# Recognizing a strand edge and its neighboring loops on ThiS

An exposed β-strand offers a binder backbone hydrogen bonds, but water can make these too. A binder must pair with the strand while covering nearby nonpolar groups and accommodating the charges among them. This is the problem posed by the thiamine biosynthesis protein ThiS from Thermoprotei, approached here with an antibody Fv.

Target: MVKVIILPNGDEVSIKFSRPVRLINVLKELGFNPEGVVALRGDELITEDDVVSDDDLLKLIKVRSFG

Starting design: VH: QVQLVQSGAEVKKPGSSVKVSCKASGGTSDYNLYSWVRQAPGQGLEWMGWIDSSKDAFNYAQKFQGRVIITADESSNTAYMELNSLKSEDTAVYYCAKLEDDDDDDDDDDDPTGLNIWGQGTMVTVSS VL: DIVLTQTPLSLPVSLGDQASISCRSSQSLVDFYGNTNLHWYLQKPGQSPKLLIYKASNRLSGVPDRFSGSGSGTDFTLKISRVEAEDLGVYFCSQSELYTSMTFGAGTKLELK

A model of the two together, with the target as the first chain:
């Protein structure tokens, strides 16, 4: 299971993928706009092209848009 | 329109568990995303969690983490909420609810994000 | 955690009165797309909650136009222009986006004087 912590509110979403997927696919499954979040795996910034594996812990930090 | 029919009232002893079912029927939306909300007598509404079985994804409210298990069976269009280690404070009506997106196709910005379909509620009484 | 504070907790009215219910959020409810993810529910005695207003100001289909929602950011209001008997019950504000946690206000009981 991939665990996704959504900040600042602290939601913990668990989601299962049958195989490793790119971050962009995780974001799409959870209804996030990739431009609206910053993603961390541990302390490392990752991008939408980075591969997410089972047991990864992600932090998604929502960013504001005024547009 | 989708209808949600829940299992009947239950009386439980402290320390036991309860499993409430919620069967979806009718309508044109999929039956995959379910939310559970409870209401103690004379009190407000308290969100417990959701499951989306089509995505193998769930989210539990922190208060219930470790005690609640929310599952769904797509073959029967039924969601379940199991609450373990029951206390008298768990006496409440338990609702299942969902967002049914009847809206079209092009403009997701106009879609409701509130729960527009609710089950009838299931009274769970926890007493010695 | 997002906290929603409703005022008043009890609102006694006569039929035909205008009613106004406030909901305040501890955080902005505006998302990346500019949507304001505050919703209003009515729970009539002995019934399940019903969604009335979503995204601050949008009436769900079948909800009478005497109901209106307004506000943005953190301060929100539900107004009923002329209270009818079928409007009595408990009103809840709620915050949610798709796939997030959900929070409810404590409720406002709209009741006859």

All structures and binding changes here are computational predictions, not observations. Numbering runs sequentially along each chain, without an antibody numbering scheme. Binder residues are labeled heavy or light, and the parent is the best design so far.

At the start, heavy CDR-H2 pairs with the target strand at S14 and K16. Light CDR-L3 touches target D11, L30 and K62, while light CDR-L1 lies against N33, E35, G36 and S65.

## 1. Heavy 56, light 27 and 32

Changing D to E at heavy position 56, Q to F at light 27 and F to Q at light 32 is predicted to strengthen binding. Heavy E56 keeps the backbone hydrogen bond and packing with target K16. Light 27 trades a faint touch on P8 for no steady contact. Light Q32 packs against target F32 and N33, where the ring reached N33, E35, G36 and S65, and light Y33 gains a hydrogen bond to the G31 backbone. No mutation can be credited alone, and all three carry forward.

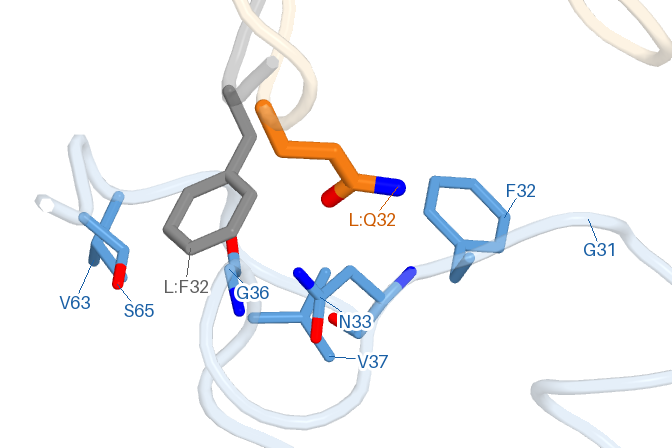
F to Q at light 32, with the old side chain gray, the new one orange, and target residues including F32, N33 and G36 blue. These views use one predicted model apiece and draw its polar contacts as dashes; some don't hold up in repeat predictions, and the text doesn't count them.

## 2. Light 102

Compared with the parent, M to A at light position 102 is predicted to enhance affinity. Neither side chain steadily touches the target, so contacts do not explain the gain. The smaller residue may let CDR-L3 settle differently. It is retained.

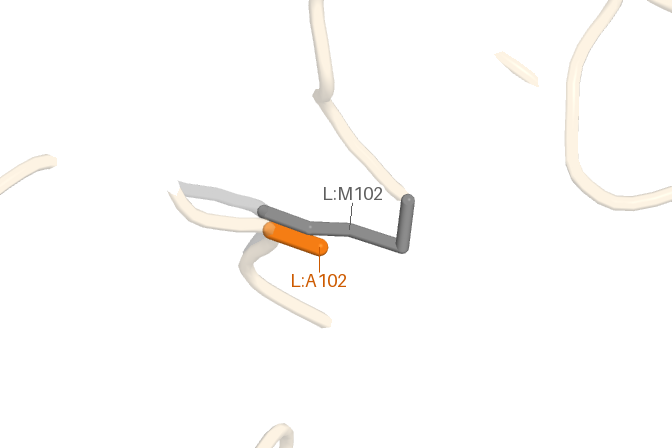
M to A at light 102, with no target residue near enough to draw.

## 3. Heavy 58 and 59, light 101

With F to W at heavy position 58, N to H at heavy 59 and S to K at light 101, the binder is expected to be far inferior. No reliable binding geometry emerges. In the parent, heavy F58 packs on target M1 and S14, heavy N59 rests on V13, and both heavy N59 and light S101 hydrogen-bond to D11. Enlarging all three may crowd the strand. The parent stays.

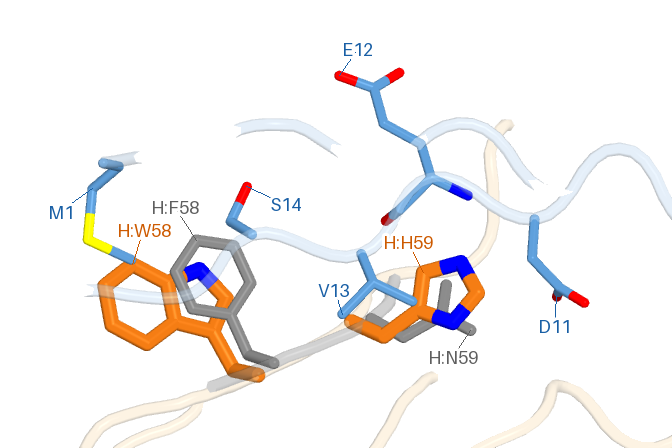
F to W at heavy 58 and N to H at heavy 59, overlaid on the parent's pose beside target M1 and D11 through S14.

## 4. Heavy 110, light 37

Changing D to I at heavy position 110 and N to Y at light 37 should, by prediction, strengthen binding. Neither position steadily contacts the target, before or after. Elsewhere, light F27 gains packing on target K62 and R64, and heavy N59 on D11. Light Q32 loses its packing on N33, and light Y33 its bonds to the G31 and N33 backbones. The benefit appears indirect, and both mutations are kept.

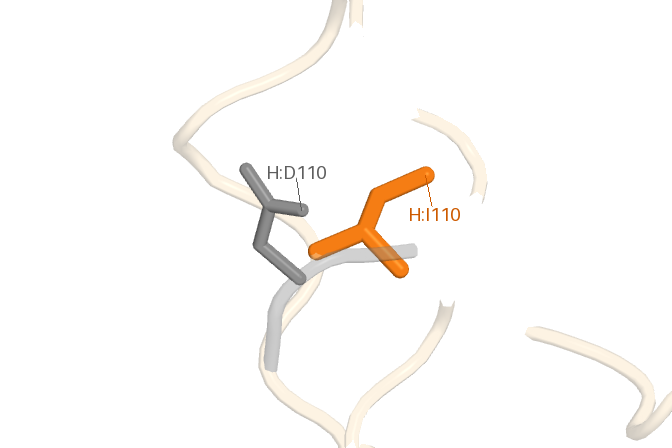
D to I at heavy 110, with no target residue within drawing range.

## 5. Heavy 58, light 99 and 101

Relative to the parent, F to W at heavy position 58, Y to V at light 99 and S to R at light 101 are predicted to reduce affinity sharply. The complex cannot be placed with confidence. Valine may be too short to replace light Y99 against target L30. Arginine complements D11 in charge, but may not fit where serine bonds to it. As in trial 3, tryptophan at heavy 58 confounds the reading. The set is dropped.

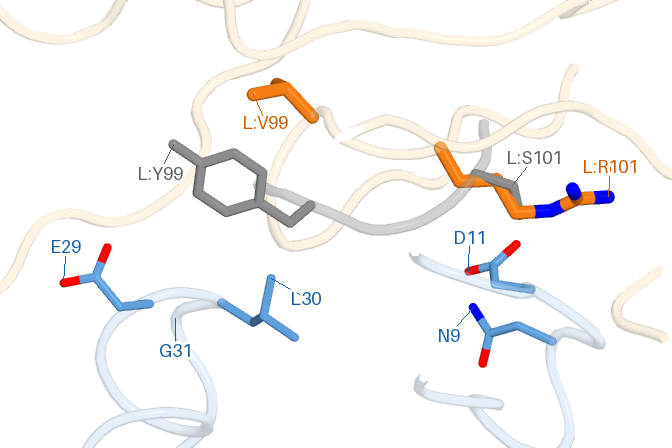
S to R at light 101 and Y to V at light 99, overlaid on the parent's pose near target D11 and L30.

## 6. Heavy 50 and 55

With W to M at heavy position 50 and K to N at heavy 55, the modelled binder is much inferior. Methionine loses the ring's packing on target V13. Asparagine touches I15 and hydrogen-bonds to E29, but cannot reproduce lysine's salt bridge. Heavy E56 also loses its hold on K16, although heavy N59 gains a bond to D11. The replaced residues may help keep CDR-H2 seated on the strand, and both remain.

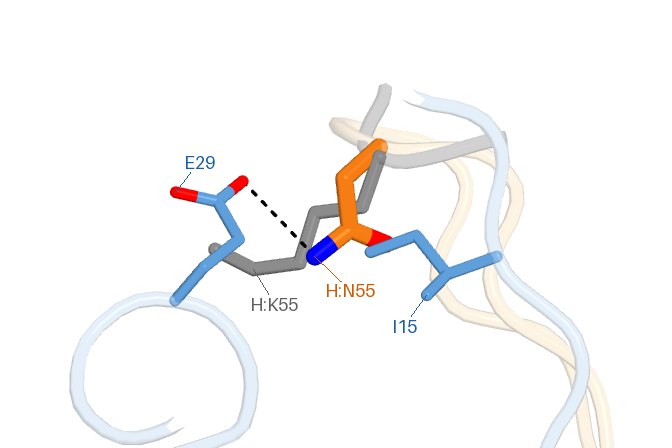
K to N at heavy 55, beside target I15 and E29.

## 7. Heavy 56, light 27 and 32

The prediction is that E to D at heavy position 56, F to Q at light 27 and Q to Y at light 32 greatly weaken binding. Heavy D56 keeps the contacts with target K16. Light Y32 bonds to E35 and packs on E35, G36 and R64, where glutamine only grazed the surface. Light Q27, however, gives up the ring's packing on P8, K62 and R64, merely brushing P8. The backbone bond from light D1 to P8 and the packing of heavy N59 on D11 also disappear. The parent stands.

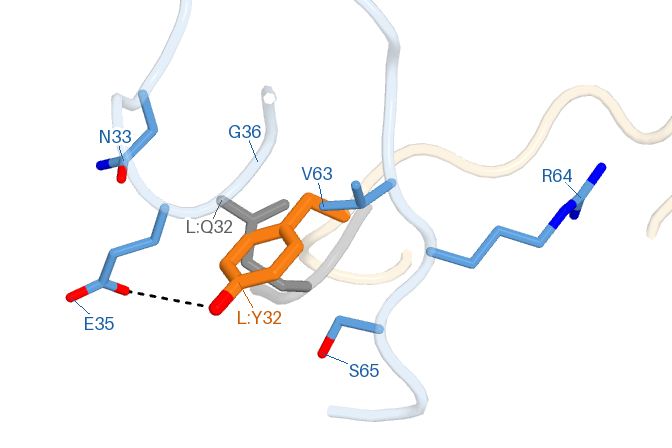
Q to Y at light 32, near target E35, G36 and R64.

## 8. Heavy 58 and 59

Against the parent, F to T at heavy position 58 and N to K at heavy 59 are predicted to reduce affinity severely. The variant has no dependable pose. Threonine offers little surface to cover target M1, and lysine may be too long for asparagine's place against D11 and V13. Neither is adopted.

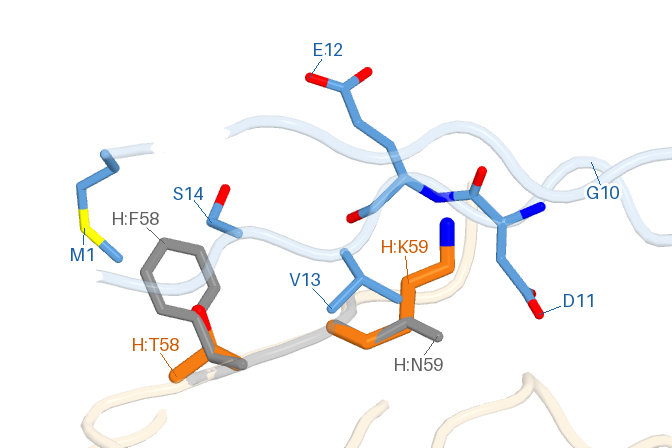
F to T at heavy 58 and N to K at heavy 59, overlaid on the parent's pose along target M1 and G10 through S14.

## 9. Heavy 99, light 33

With L to V at heavy position 99 and Y to S at light 33, the binder is expected to be superior. Heavy 99, in CDR-H3, has no steady target contact in either form. Serine keeps a hydrogen bond to target N33, while shedding tyrosine's packing there and its bond to E35. Heavy N59 now bonds to D11, and light T100 packs on target F32. A smaller side chain may let neighboring loops sit closer, though the mutations are not separated. Both carry forward.

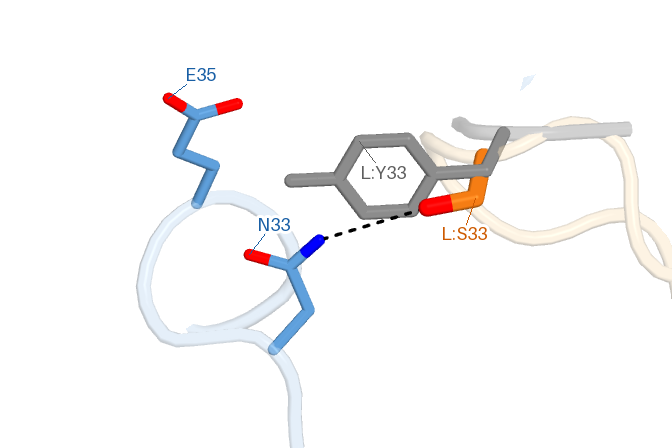
Y to S at light 33, beside target N33 and E35.

## 10. Heavy 56, light 27 and 32

In this new parent, E to D at heavy position 56, F to Q at light 27 and Q to Y at light 32 are predicted to weaken binding greatly. Heavy D56 keeps its backbone bond to target K16 but loses the packing. Light Q27 packs on P8 but not K62, and light T100 leaves target F32. Light Y32 adds E35 to the G36 contact, apparently without compensating. The set is discarded.

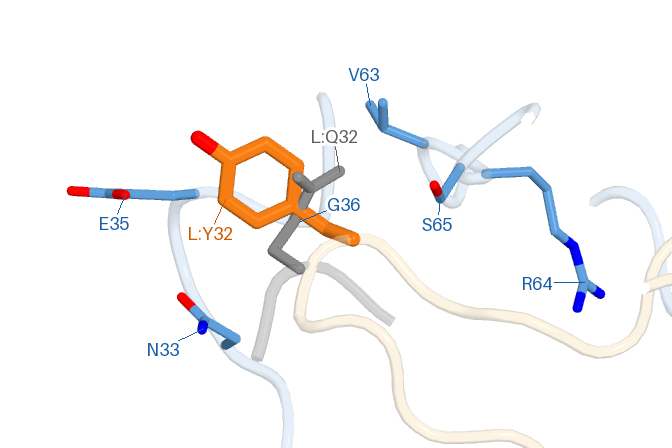
Q to Y at light 32, with target N33, E35, G36 and V63 through S65.

## 11. Heavy 59

Compared with the parent, N to Q at heavy position 59 is predicted to reduce affinity substantially. Glutamine still packs on target D11 and V13, but the hydrogen bond to D11 is gone. An extra methylene probably puts the amide out of register, consistent with the poor results of sets containing the larger histidine and lysine. Asparagine stays.

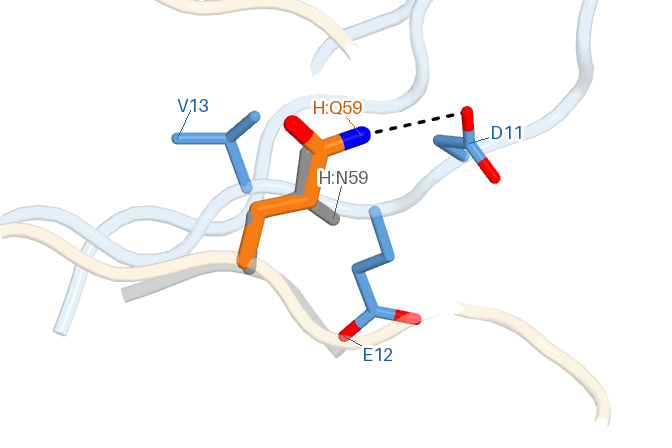
N to Q at heavy 59, against target D11, E12 and V13.

## 12. Heavy 58, light 33

With F to N at heavy position 58 and S to H at light 33, the computed binder is far inferior. Heavy N58 retains the backbone bond to target S14 but loses packing on M1 and S14. Histidine packs on N33 in place of serine's hydrogen bond. Heavy N59 loses its bond to D11, and light T100 its contact with target F32. Backbone pairing alone seems insufficient, and neither mutation is kept.

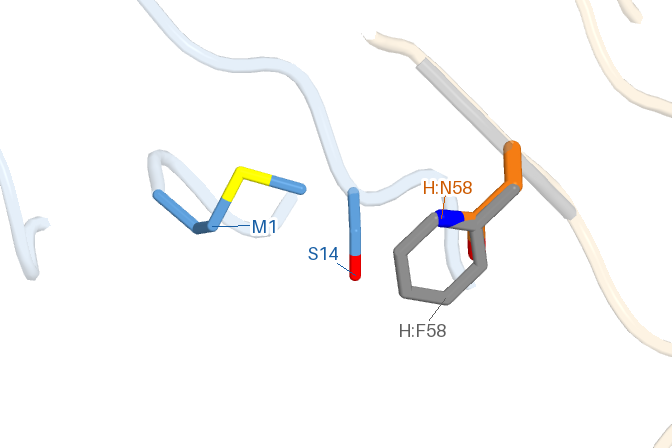
F to N at heavy 58, beside target M1 and S14.

## 13. Light 28, 97 and 100

Changing S to H at light position 28, E to W at light 97 and T to N at light 100 is expected to weaken binding severely. No trustworthy pose is found. In the parent, these residues respectively bond to the target S65 backbone, form a salt bridge with K62 and pack on F32. Tryptophan cannot supply the negative charge, but blame cannot be apportioned. The parent remains.

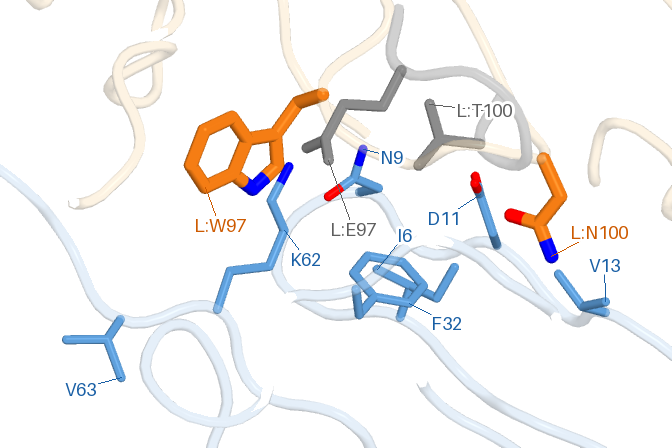
E to W at light 97 and T to N at light 100, overlaid on the parent's pose near target F32 and K62.

## 14. Heavy 56, light 27

Relative to the parent, E to D at heavy position 56 and F to Q at light 27 are predicted to reduce affinity sharply. The shorter acid keeps the backbone bond to target K16 without packing on it. Glutamine only skims P8 and N9, leaving K62. Light D1 loses its bond to P8 and heavy N59 leaves D11, though heavy K55 gains packing on E29. The penalty thus arises even without tyrosine at light 32, and the pair is dropped.

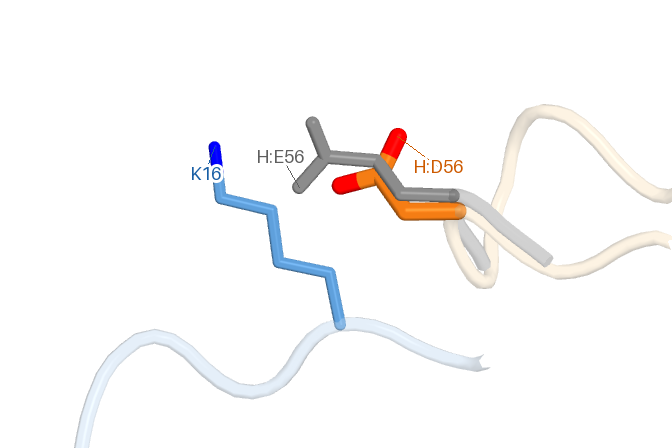
E to D at heavy 56, beside target K16.

## 15. Heavy 113, light 27

With T to D at heavy position 113 and F to Q at light 27, the binder is predicted to be much inferior. Heavy 113 has no steady target contact either way. Light Q27 again surrenders packing on target P8 and K62. Light D1 loses its P8 bond, heavy N59 its packing on D11 and light T100 its contact with F32, while light S28 and Q32 gain F66 and V63. Although never tested alone, loss of light F27 recurs in several large declines, suggesting that its ring matters. The parent is unchanged.

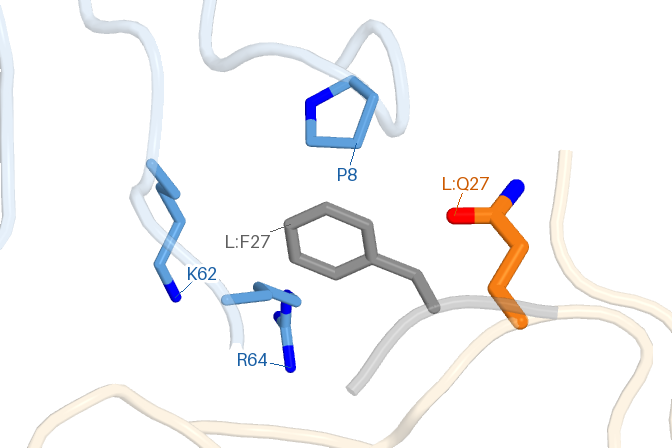
F to Q at light 27, near target P8, K62 and R64.

## What the target asks of a binder

The best design comes from trial 9, with a confidently modelled interface and predicted binding far better than at the start. It carries heavy E56, V99 and I110, and light F27, Q32, S33, Y37 and A102.

Final design: VH: QVQLVQSGAEVKKPGSSVKVSCKASGGTSDYNLYSWVRQAPGQGLEWMGWIDSSKEAFNYAQKFQGRVIITADESSNTAYMELNSLKSEDTAVYYCAKVEDDDDDDDDDIDPTGLNIWGQGTMVTVSS VL: DIVLTQTPLSLPVSLGDQASISCRSSFSLVDQSGNTYLHWYLQKPGQSPKLLIYKASNRLSGVPDRFSGSGSGTDFTLKISRVEAEDLGVYFCSQSELYTSATFGAGTKLELK

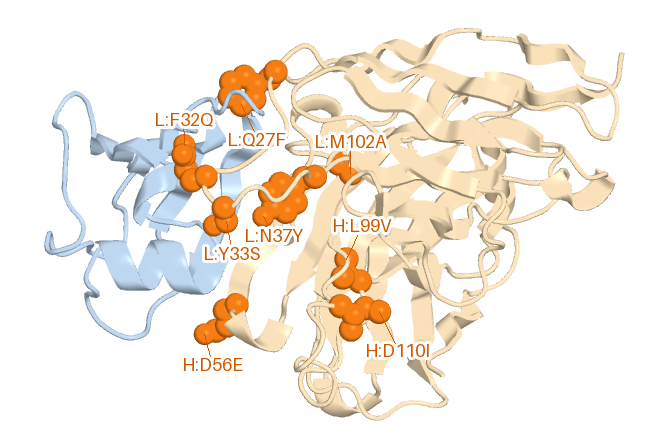
The final complex, with the target pale blue, the binder pale orange and side chains that differ from the start as orange spheres.

Along the target strand, the predictions favor backbone pairing by heavy E56 and F58, supported by aromatic packing from heavy W50 on V13 and heavy F58 on M1. Target D11 suits compact polar partners, heavy N59 and light S101. Opposite charges meet where heavy K55 faces E29 and light E97 faces K62.

Beyond the strand, they favor an aromatic ring at light 27 against P8 and K62, light Y99 on L30, light T100 on target F32, and serines at light 28 and 33 bonding to S65 and N33. Small residues away from the interface can also help, as alanine does at light 102.

Most of these preferences are inferred from combined mutations, and only heavy 59 and light 102 are tested alone. Within that limit, the predictions argue against lengthening the partners of D11, replacing heavy F58 or light F27, and giving up either salt bridge.